Student: The target is the archaeal small ribosomal subunit protein uS9, or possibly one domain of it: MVIETSGARKTAVARATIREGKGRIRINGVPIEIYQPELAKLKMMEPVMLAGDKISKIDISVNMRGGGVIGQAEAARTAISRALVDFFKDQDLEKTFKEYDRALLVNDVRKKLPKKPGGTGARKKKQKSYR

The starting binder is a nanobody: EVQLVESGGGLVQPGRSLTLSCAASGFTVSDYMMGWYRQAPGKQRELVAAIKRKFPIYADSVKGRFTISRDNAKNSIYLQMNSLRPEDTALYYCARVKRLSRKNDADVWGQGTQVTVSS

Folding the sequences together gives this model.
């Protein structure tokens, strides 16, 4: 069973792929345990540490692009959290993530994704842009 | 009542080793994310290491030198500190961590144990 999930933060996007495995987690090819900078590592490790022993049964690969380093880590954190919940179909884990930090399961709504809101998909809808 | 009690601090020479212990009561350490923090004079308290189950994480400044571990039978966590440096001088706190990526976000703190590294 292979599940893919995604996360986003501003212009950063992340895709997580989860499958049965032995607890190996890689971020853009780098093992999460040595990922830099430290704040990014801490953010991405949050769902991993909360999942506990379940991690030993899966492998996760995350590919990130766009945005800054911290935005990528937040996007990856959300993708990982969603992957864990979807793979295990575990409502208690989902509740644990929500109680810990809602951002684990929900993208930041202040996003600047190219996908349009307000008509910017193919064309932007900026007629409301004044203030 | 939940409580954390640290021990094992002291004065040591640079390059030496020291082991800190933290005994928990009122809850089971294996059910929570546990961590060590430290505060040097004039500085903010910072995360040193955290562990949940078998997944430890370390601050970059201590990686490769410090090892966090847990003993479920004694309901305790430990911090093995090798190759100590003067900049490791601080008051070390055991904590039950709430949010790993937020500064000092724990709901139970110990009183702290002093580690001093100097000649």
């Amino acid at each position: 069973m292979v599940i893919e999930t995604s996360g986003a933060r501003k212009t950063a996007v992340a895709r997580a792929t989860i499958r049965e495995g032995k607890g190996r987690i890689r971020i853009n090819g780098v093992p999460i345990e040595i990922y830099q900078p430290e704040l990014a590592k801490l953010k991405m490790m949050e769902p991993v540490m909360l999942a506990g022993d379940k991690i030993s049964k899966i492998d996760i690969s995350v590919n990130m692009r766009g945005g800054g380093v911290i935005g990528q880590a937040e996007a990856a954190r959300t993708a990982i959290s969603r992957a864990l919940v979807d793979f295990f179909k575990d409502q208690d884990l989902e509740k644990t993530f929500k109680e810990y930090d809602r951002a684990l399961l929900v993208n930041d709504v202040r996003k600047k994704l190219p996908k349009k809101p307000g008509g910017t998909g193919a064309r932007k809808k900026k007629q409301k842009s004044y203030r | 009542e939940v409580q954390l009690v640290e021990s094992g601090g002291g004065l040591v020479q640079p390059g030496r080793s020291l082991t800190l212990s933290c005994a928990a009561s009122g809850f089971t350490v294996s059910d929570y994310m546990m961590g060590w923090y430290r505060q040097a004079p004039g500085k903010q308290r910072e995360l040193v290491a955290a562990i949940k189950r078998k997944f430890p994480i370390y601050a970059d400044s201590v990686k490769g030198r410090f090892t966090i571990s847990r003993d479920n039978a004694k309901n305790s966590i430990y911090l093995q500190m090798n190759s100590l440096r003067p900049e490791d001088t601080a008051l070390y706190y055991c904590a039950r961590v709430k949010r790993l990526s937020r500064k000092n976000d724990a709901d139970v703190w110990g009183q702290g144990t002093q580690v001093t590294v100097s000649s």

Where does it sit?

Tutor: On a mostly helical surface, where target Leu42, Met45 and Met49 lie among charged residues. All structures and outcomes here are computed predictions, with no experimental measurements. Numbering runs sequentially along each chain, without an antibody scheme.

Student: Binder Ile51 grazes target Met49, while Ser101 contacts target Leu42 and Lys43 and hydrogen-bonds to Glu46. Should Ile51 to Val with Ser101 to Asp be avoided?

Tutor: Yes, predicted binding drops sharply, and no reliable pose emerges. Aspartate may repel target Glu46, though either replacement could be responsible.

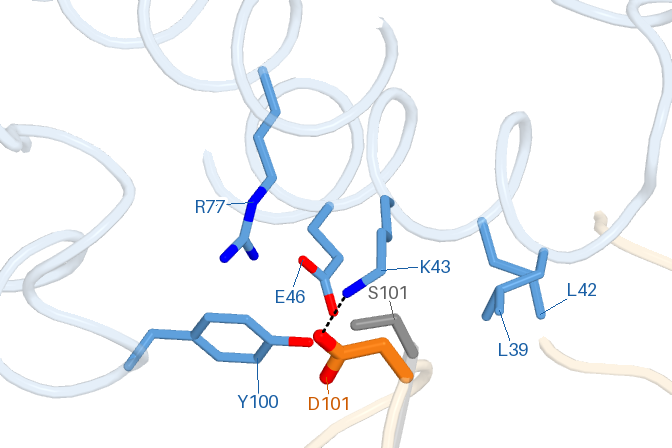
Ser101 to Asp near target Leu42, Lys43 and Glu46, with the old side chain gray, the new orange and the target blue. Only one of the repeated predictions is pictured each time, with dashes for its possible hydrogen bonds; some don't hold up in repeat predictions, and the text doesn't count them.

Student: In CDR2, Phe55 rests against target Met49 and Ile55. True or false: Phe55 to Gly changes binding very little.

Tutor: False; modelled binding deteriorates greatly, leaving no dependable pose. Glycine probably sacrifices hydrophobic contact and loosens the loop.

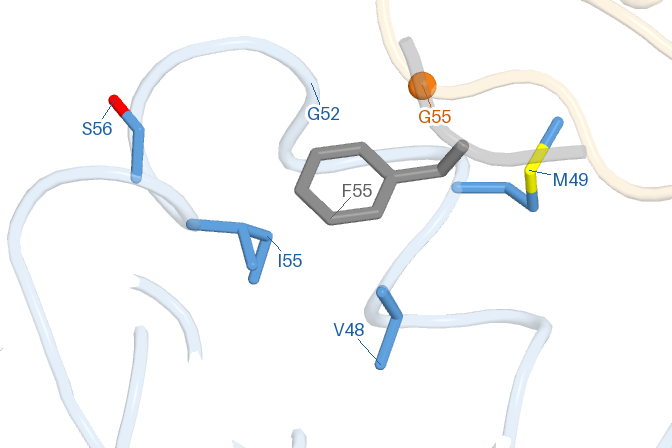
Phe55 to Gly near target Met49 and Ile55.

Student: Tyr58 skims target Glu38 and Lys41. Leu100 contacts target Leu42 and Glu46, its backbone bonding to Glu46 and Tyr100. I only have budget for improvements. Does Tyr58 to Gln with Leu100 to Phe qualify?

Tutor: It doesn't; predicted binding falls steeply, and placement becomes uncertain. The new ring may crowd the helix, but this mutant cannot separate the two effects.

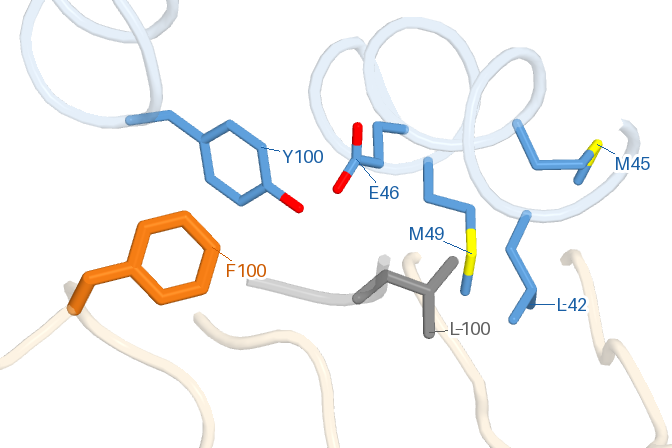
Leu100 to Phe, overlaid on the earlier pose, near target Leu42 and Glu46.

Student: Should Tyr58 to Leu, at that same fringe by target Glu38 and Lys41, be avoided?

Tutor: No, it greatly boosts predicted binding, and this mutant becomes the parent, the design to build on and compare against. Leucine makes the same glancing contacts, and binder Arg99 stops leaning on target Asp101, so the contacts don't explain the gain.

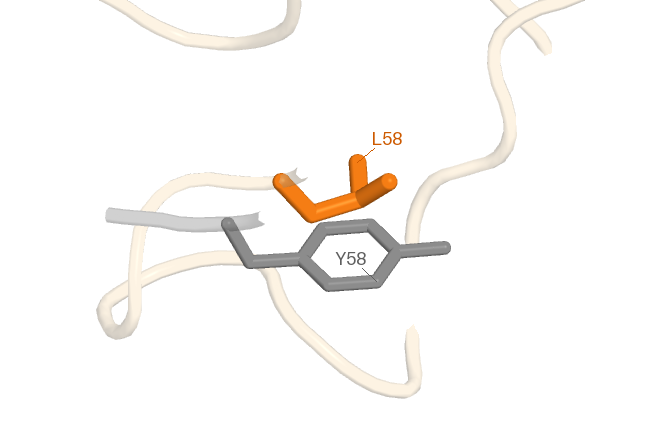
Tyr58 to Leu, with no target residue near enough to draw.

Student: Lys52 now touches target Met49 and Leu50, and Phe55 meets target Met45, Val48 and Met49. True or false: replacing both with Trp matters little.

Tutor: False; computed binding is far worse, with no convincing pose. Two bulky rings may be more than this patch accommodates.

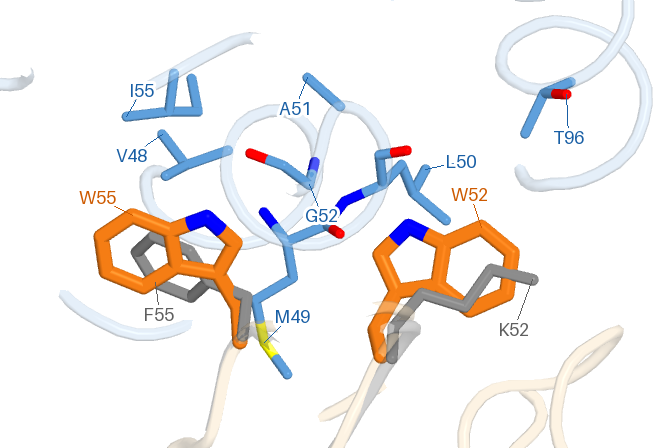
Lys52 and Phe55 to Trp, overlaid on the parent's pose, near target Met49 and Leu50.

Student: Ile57 covers target Leu42, Met45 and Met49, and Ser101 bonds to target Glu46 through side chain and backbone. Does Ile57 to Trp with Ser101 to Thr earn a place in my budget?

Tutor: It doesn't; predicted binding goes down. Tryptophan trades target Met45 for Glu38, while threonine adds target Leu39 but loses the backbone bond. Binder Leu47 and Lys52 also lose contacts, suggesting that the added bulk disturbs the fit.

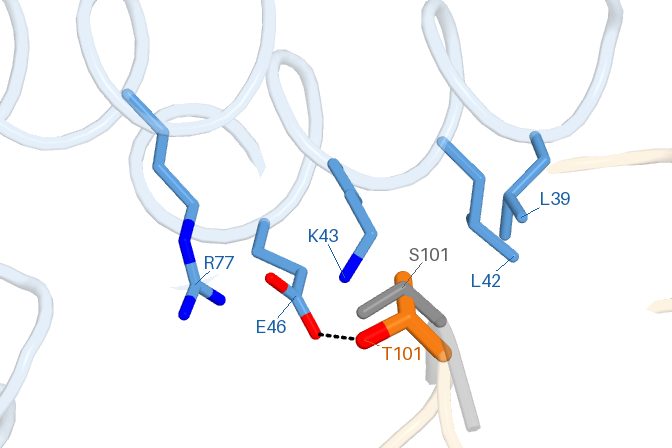
Ser101 to Thr near target Leu39 and Glu46.

Student: Arg53 brushes target Leu50, Ala51 and Gly52, and Phe55 lies against target Met45, Val48 and Met49. Should I avoid Arg53 to Gly with Phe55 to Val?

Tutor: No, modelled binding improves, and both replacements join Leu58 in the parent. Val55 contacts target Met49 and Gly52, while Gly53 just reaches target Asp53. The slimmer loop may settle more easily, though neither replacement can be credited alone.

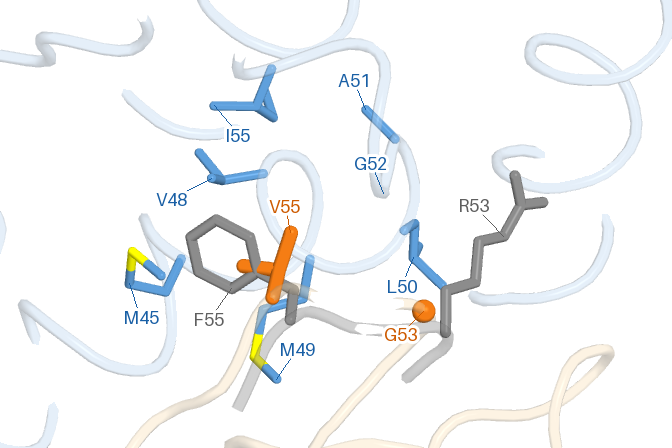
Arg53 to Gly and Phe55 to Val near target Met49 and Gly52.

Student: Ser101 still hydrogen-bonds to target Glu46. True or false: Ser101 to Glu makes little difference.

Tutor: False; predicted binding deteriorates badly. The backbone bond survives, but the side-chain bond goes, and the new negative charge probably repels nearby target Glu46 and Asp101.

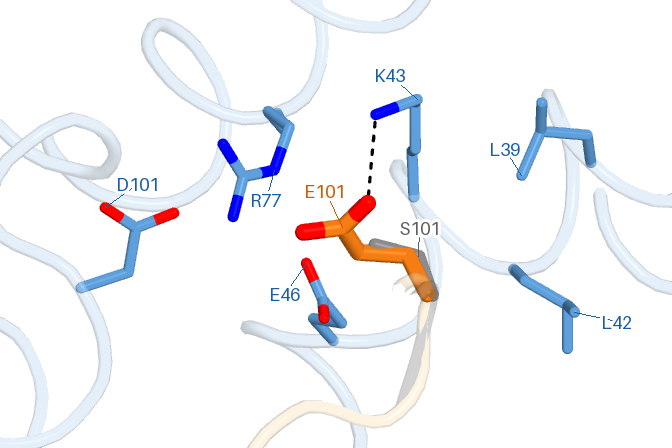
Ser101 to Glu near target Lys43, Glu46 and Asp101.

Student: Ile57 sits on target Leu42, Met45 and Met49. Does Ile57 to Leu qualify as an improvement?

Tutor: It doesn't; computed binding is about flat, so isoleucine stays. Leucine meets the same residues, presumably because its size and hydrophobicity are similar.

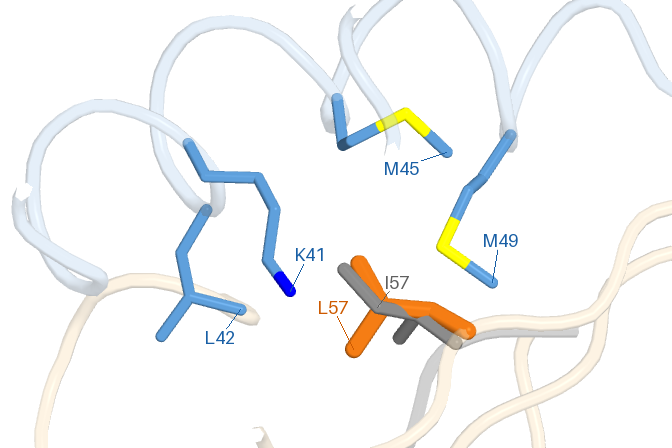
Ile57 to Leu near target Leu42, Met45 and Met49.

Student: Lys52 leans on target Met49. Should Lys52 to Phe be avoided?

Tutor: Yes, expected binding drops sharply. The ring touches target Met49 and Leu50, but the pose shifts and binder Asp60 loses its backbone bond and packing with target Glu38. A local gain seems to cost contacts elsewhere.

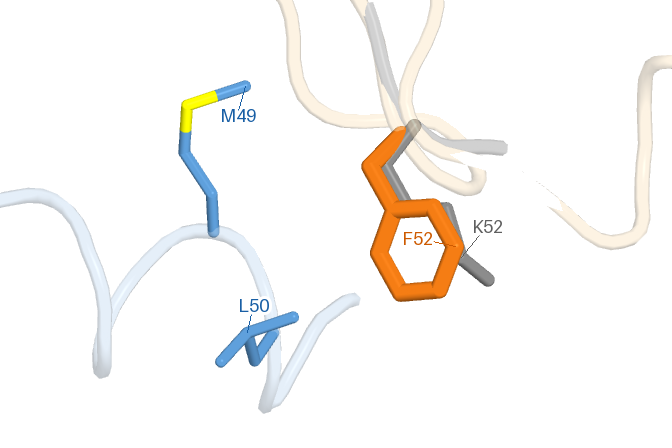
Lys52 to Phe near target Met49 and Leu50, with the parent overlaid on the new pose.

Student: In CDR3, Arg99 contacts target Tyr100 and Asp101, bonding to that tyrosine's backbone. True or false: Arg99 to Glu changes little.

Tutor: False; predicted binding is much weaker. The binder adopts a different pose, with Glu99 near the like charge of target Glu74. Reversing the charge probably spoils the match with this acidic region.

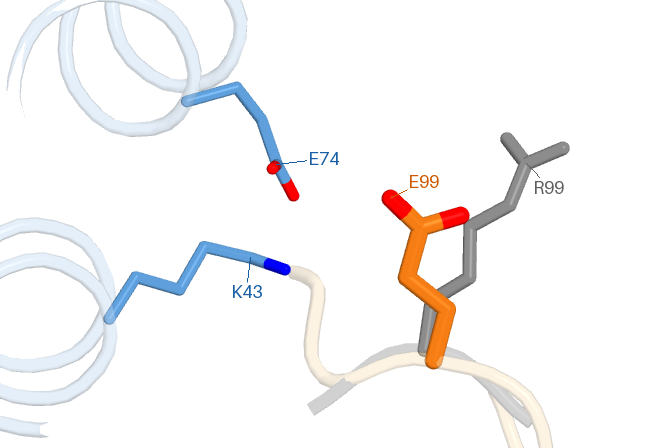
Arg99 to Glu near target Lys43 and Glu74, with the parent overlaid on the new pose.

Student: Lys52 touches target Met49, and Val55 touches target Met49 and Gly52. Is Lys52 to Arg with Val55 to Tyr worth my budget?

Tutor: No, modelled binding goes down. Arginine adds target Leu50, and tyrosine exchanges target Gly52 for Met45, Val48 and Ile55. Broader contact apparently need not mean a better fit.

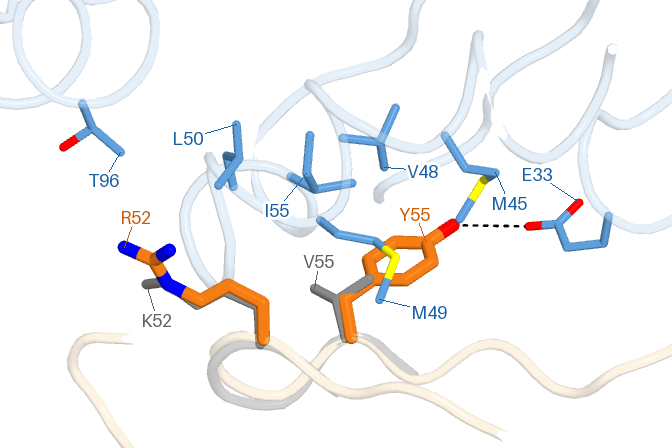
Lys52 to Arg and Val55 to Tyr near target Met45, Met49 and Leu50.

Student: Ile51 has only marginal contact with target Met49. Should Ile51 to Tyr be avoided?

Tutor: Yes, predicted binding falls steeply. Tyrosine's contact is equally marginal, so the interface offers no explanation. The ring might disrupt the nanobody's own packing.

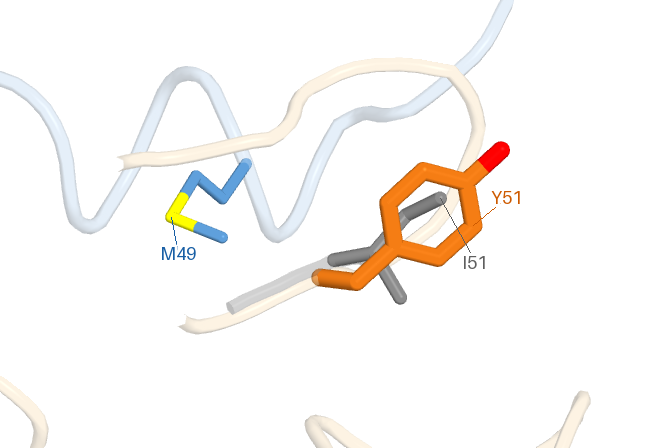
Ile51 to Tyr near target Met49.

Student: Lys98 only grazes target Tyr100. True or false: Lys98 to Asp hardly affects binding.

Tutor: False; computed binding deteriorates greatly. Aspartate makes no lasting target contact. So small a loss explains little, but the charge reversal may unsettle CDR3 or repel the acidic surface.

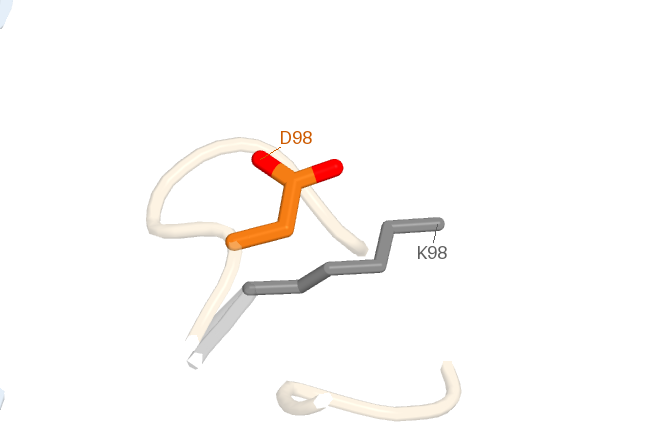
Lys98 to Asp, with the parent overlaid on the new pose and no target residue near enough to draw.

Student: Back to Val55, against target Met49 and Gly52. Does Val55 to Tyr alone qualify for my budget?

Tutor: It doesn't; predicted binding declines even without Arg52. Tyrosine again spreads over target Met45, Val48, Met49 and Ile55 and leaves Gly52. Compact valine may suit this loop better.

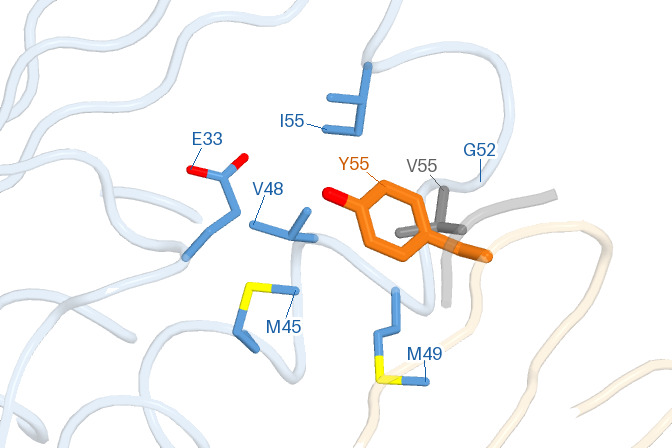
Val55 to Tyr near target Met49, Gly52 and Ile55.

Student: Leu58 skims target Glu38 and Lys41, and Ala59 brushes the same glutamate. Should Leu58 to Arg with Ala59 to His be avoided?

Tutor: Yes, modelled binding drops heavily. Arg58 only grazes target Lys41. His59 touches and hydrogen-bonds to target Glu38, while binder Asp60 loses its hold there. Histidine may displace a better interaction, though losing Leu58 could also matter.

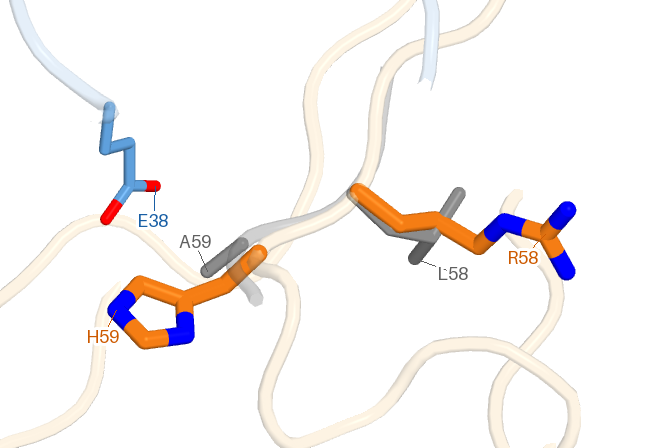
Leu58 to Arg and Ala59 to His near target Glu38.

Student: Gly53 just reaches target Asp53, and Arg99 holds target Tyr100 and Asp101. True or false: Gly53 to Ser with Arg99 to Tyr changes little.

Tutor: False; predicted binding weakens. Serine hydrogen-bonds to target Asp53, and tyrosine to target Arg77 and Asp101. These bonds may not repay the loss of arginine's charge and its bond to the target backbone, or of glycine's flexibility.

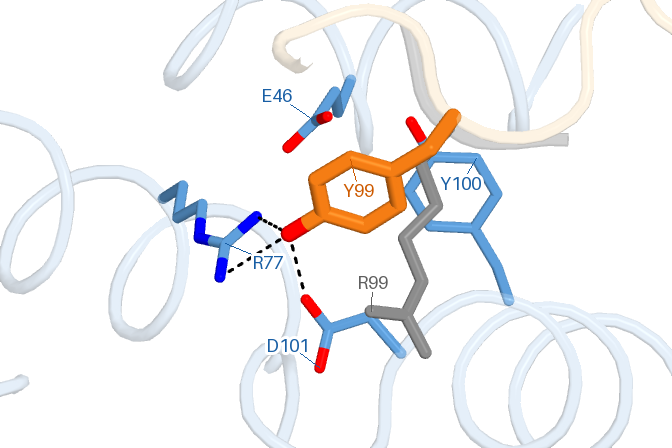
Arg99 to Tyr near target Arg77, Tyr100 and Asp101.

Student: Leu100 nestles against target Leu42 and Glu46. Does Leu100 to Arg make my budget?

Tutor: It doesn't; expected binding plunges, with no trustworthy pose. A long, charged side chain probably fits poorly against target Leu42, even with Glu46 nearby.

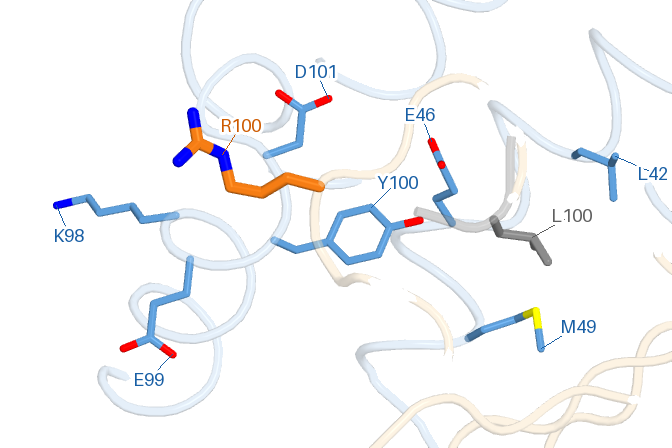
Leu100 to Arg, overlaid on the parent's pose, near target Leu42, Glu46 and Tyr100.

Student: Which design ranks highest overall?

Tutor: The one carrying Tyr58 to Leu, Arg53 to Gly and Phe55 to Val. Its interface is confidently modelled, and it is predicted to bind far better than the start: EVQLVESGGGLVQPGRSLTLSCAASGFTVSDYMMGWYRQAPGKQRELVAAIKGKVPILADSVKGRFTISRDNAKNSIYLQMNSLRPEDTALYYCARVKRLSRKNDADVWGQGTQVTVSS

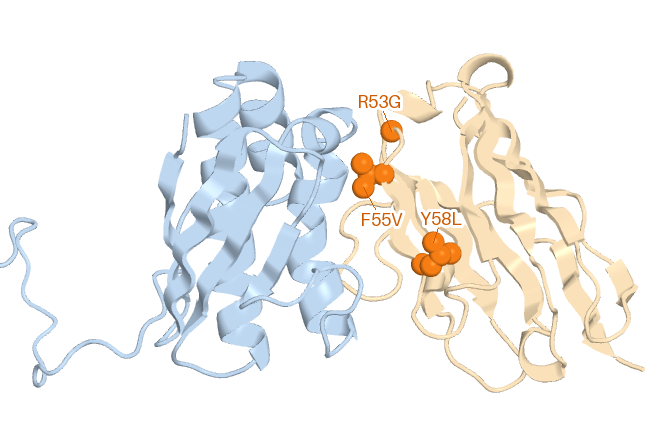
The final complex, with the target pale blue, the binder pale orange and side chains that differ from the start as orange spheres.

Student: What does this target want from a binder?

Tutor: The predictions favor moderately sized hydrophobic side chains over target Leu42, Met45 and Met49: binder Val55, Ile or Leu at 57, and Leu100. They also favor Leu58 at the edge and Gly53 in company with Val55.

Around that patch, they favor keeping the polar contacts: small, neutral Ser101 bonded to target Glu46, positive Arg99 beside target Tyr100 and Asp101, and framework Asp60 bonded to target Gln36 and Glu38 and salt-bridged to Lys41. They disfavor acids at binder positions 98, 99 and 101, aromatic rings at 51 and 52, Gly or Tyr at 55, and Arg at 100.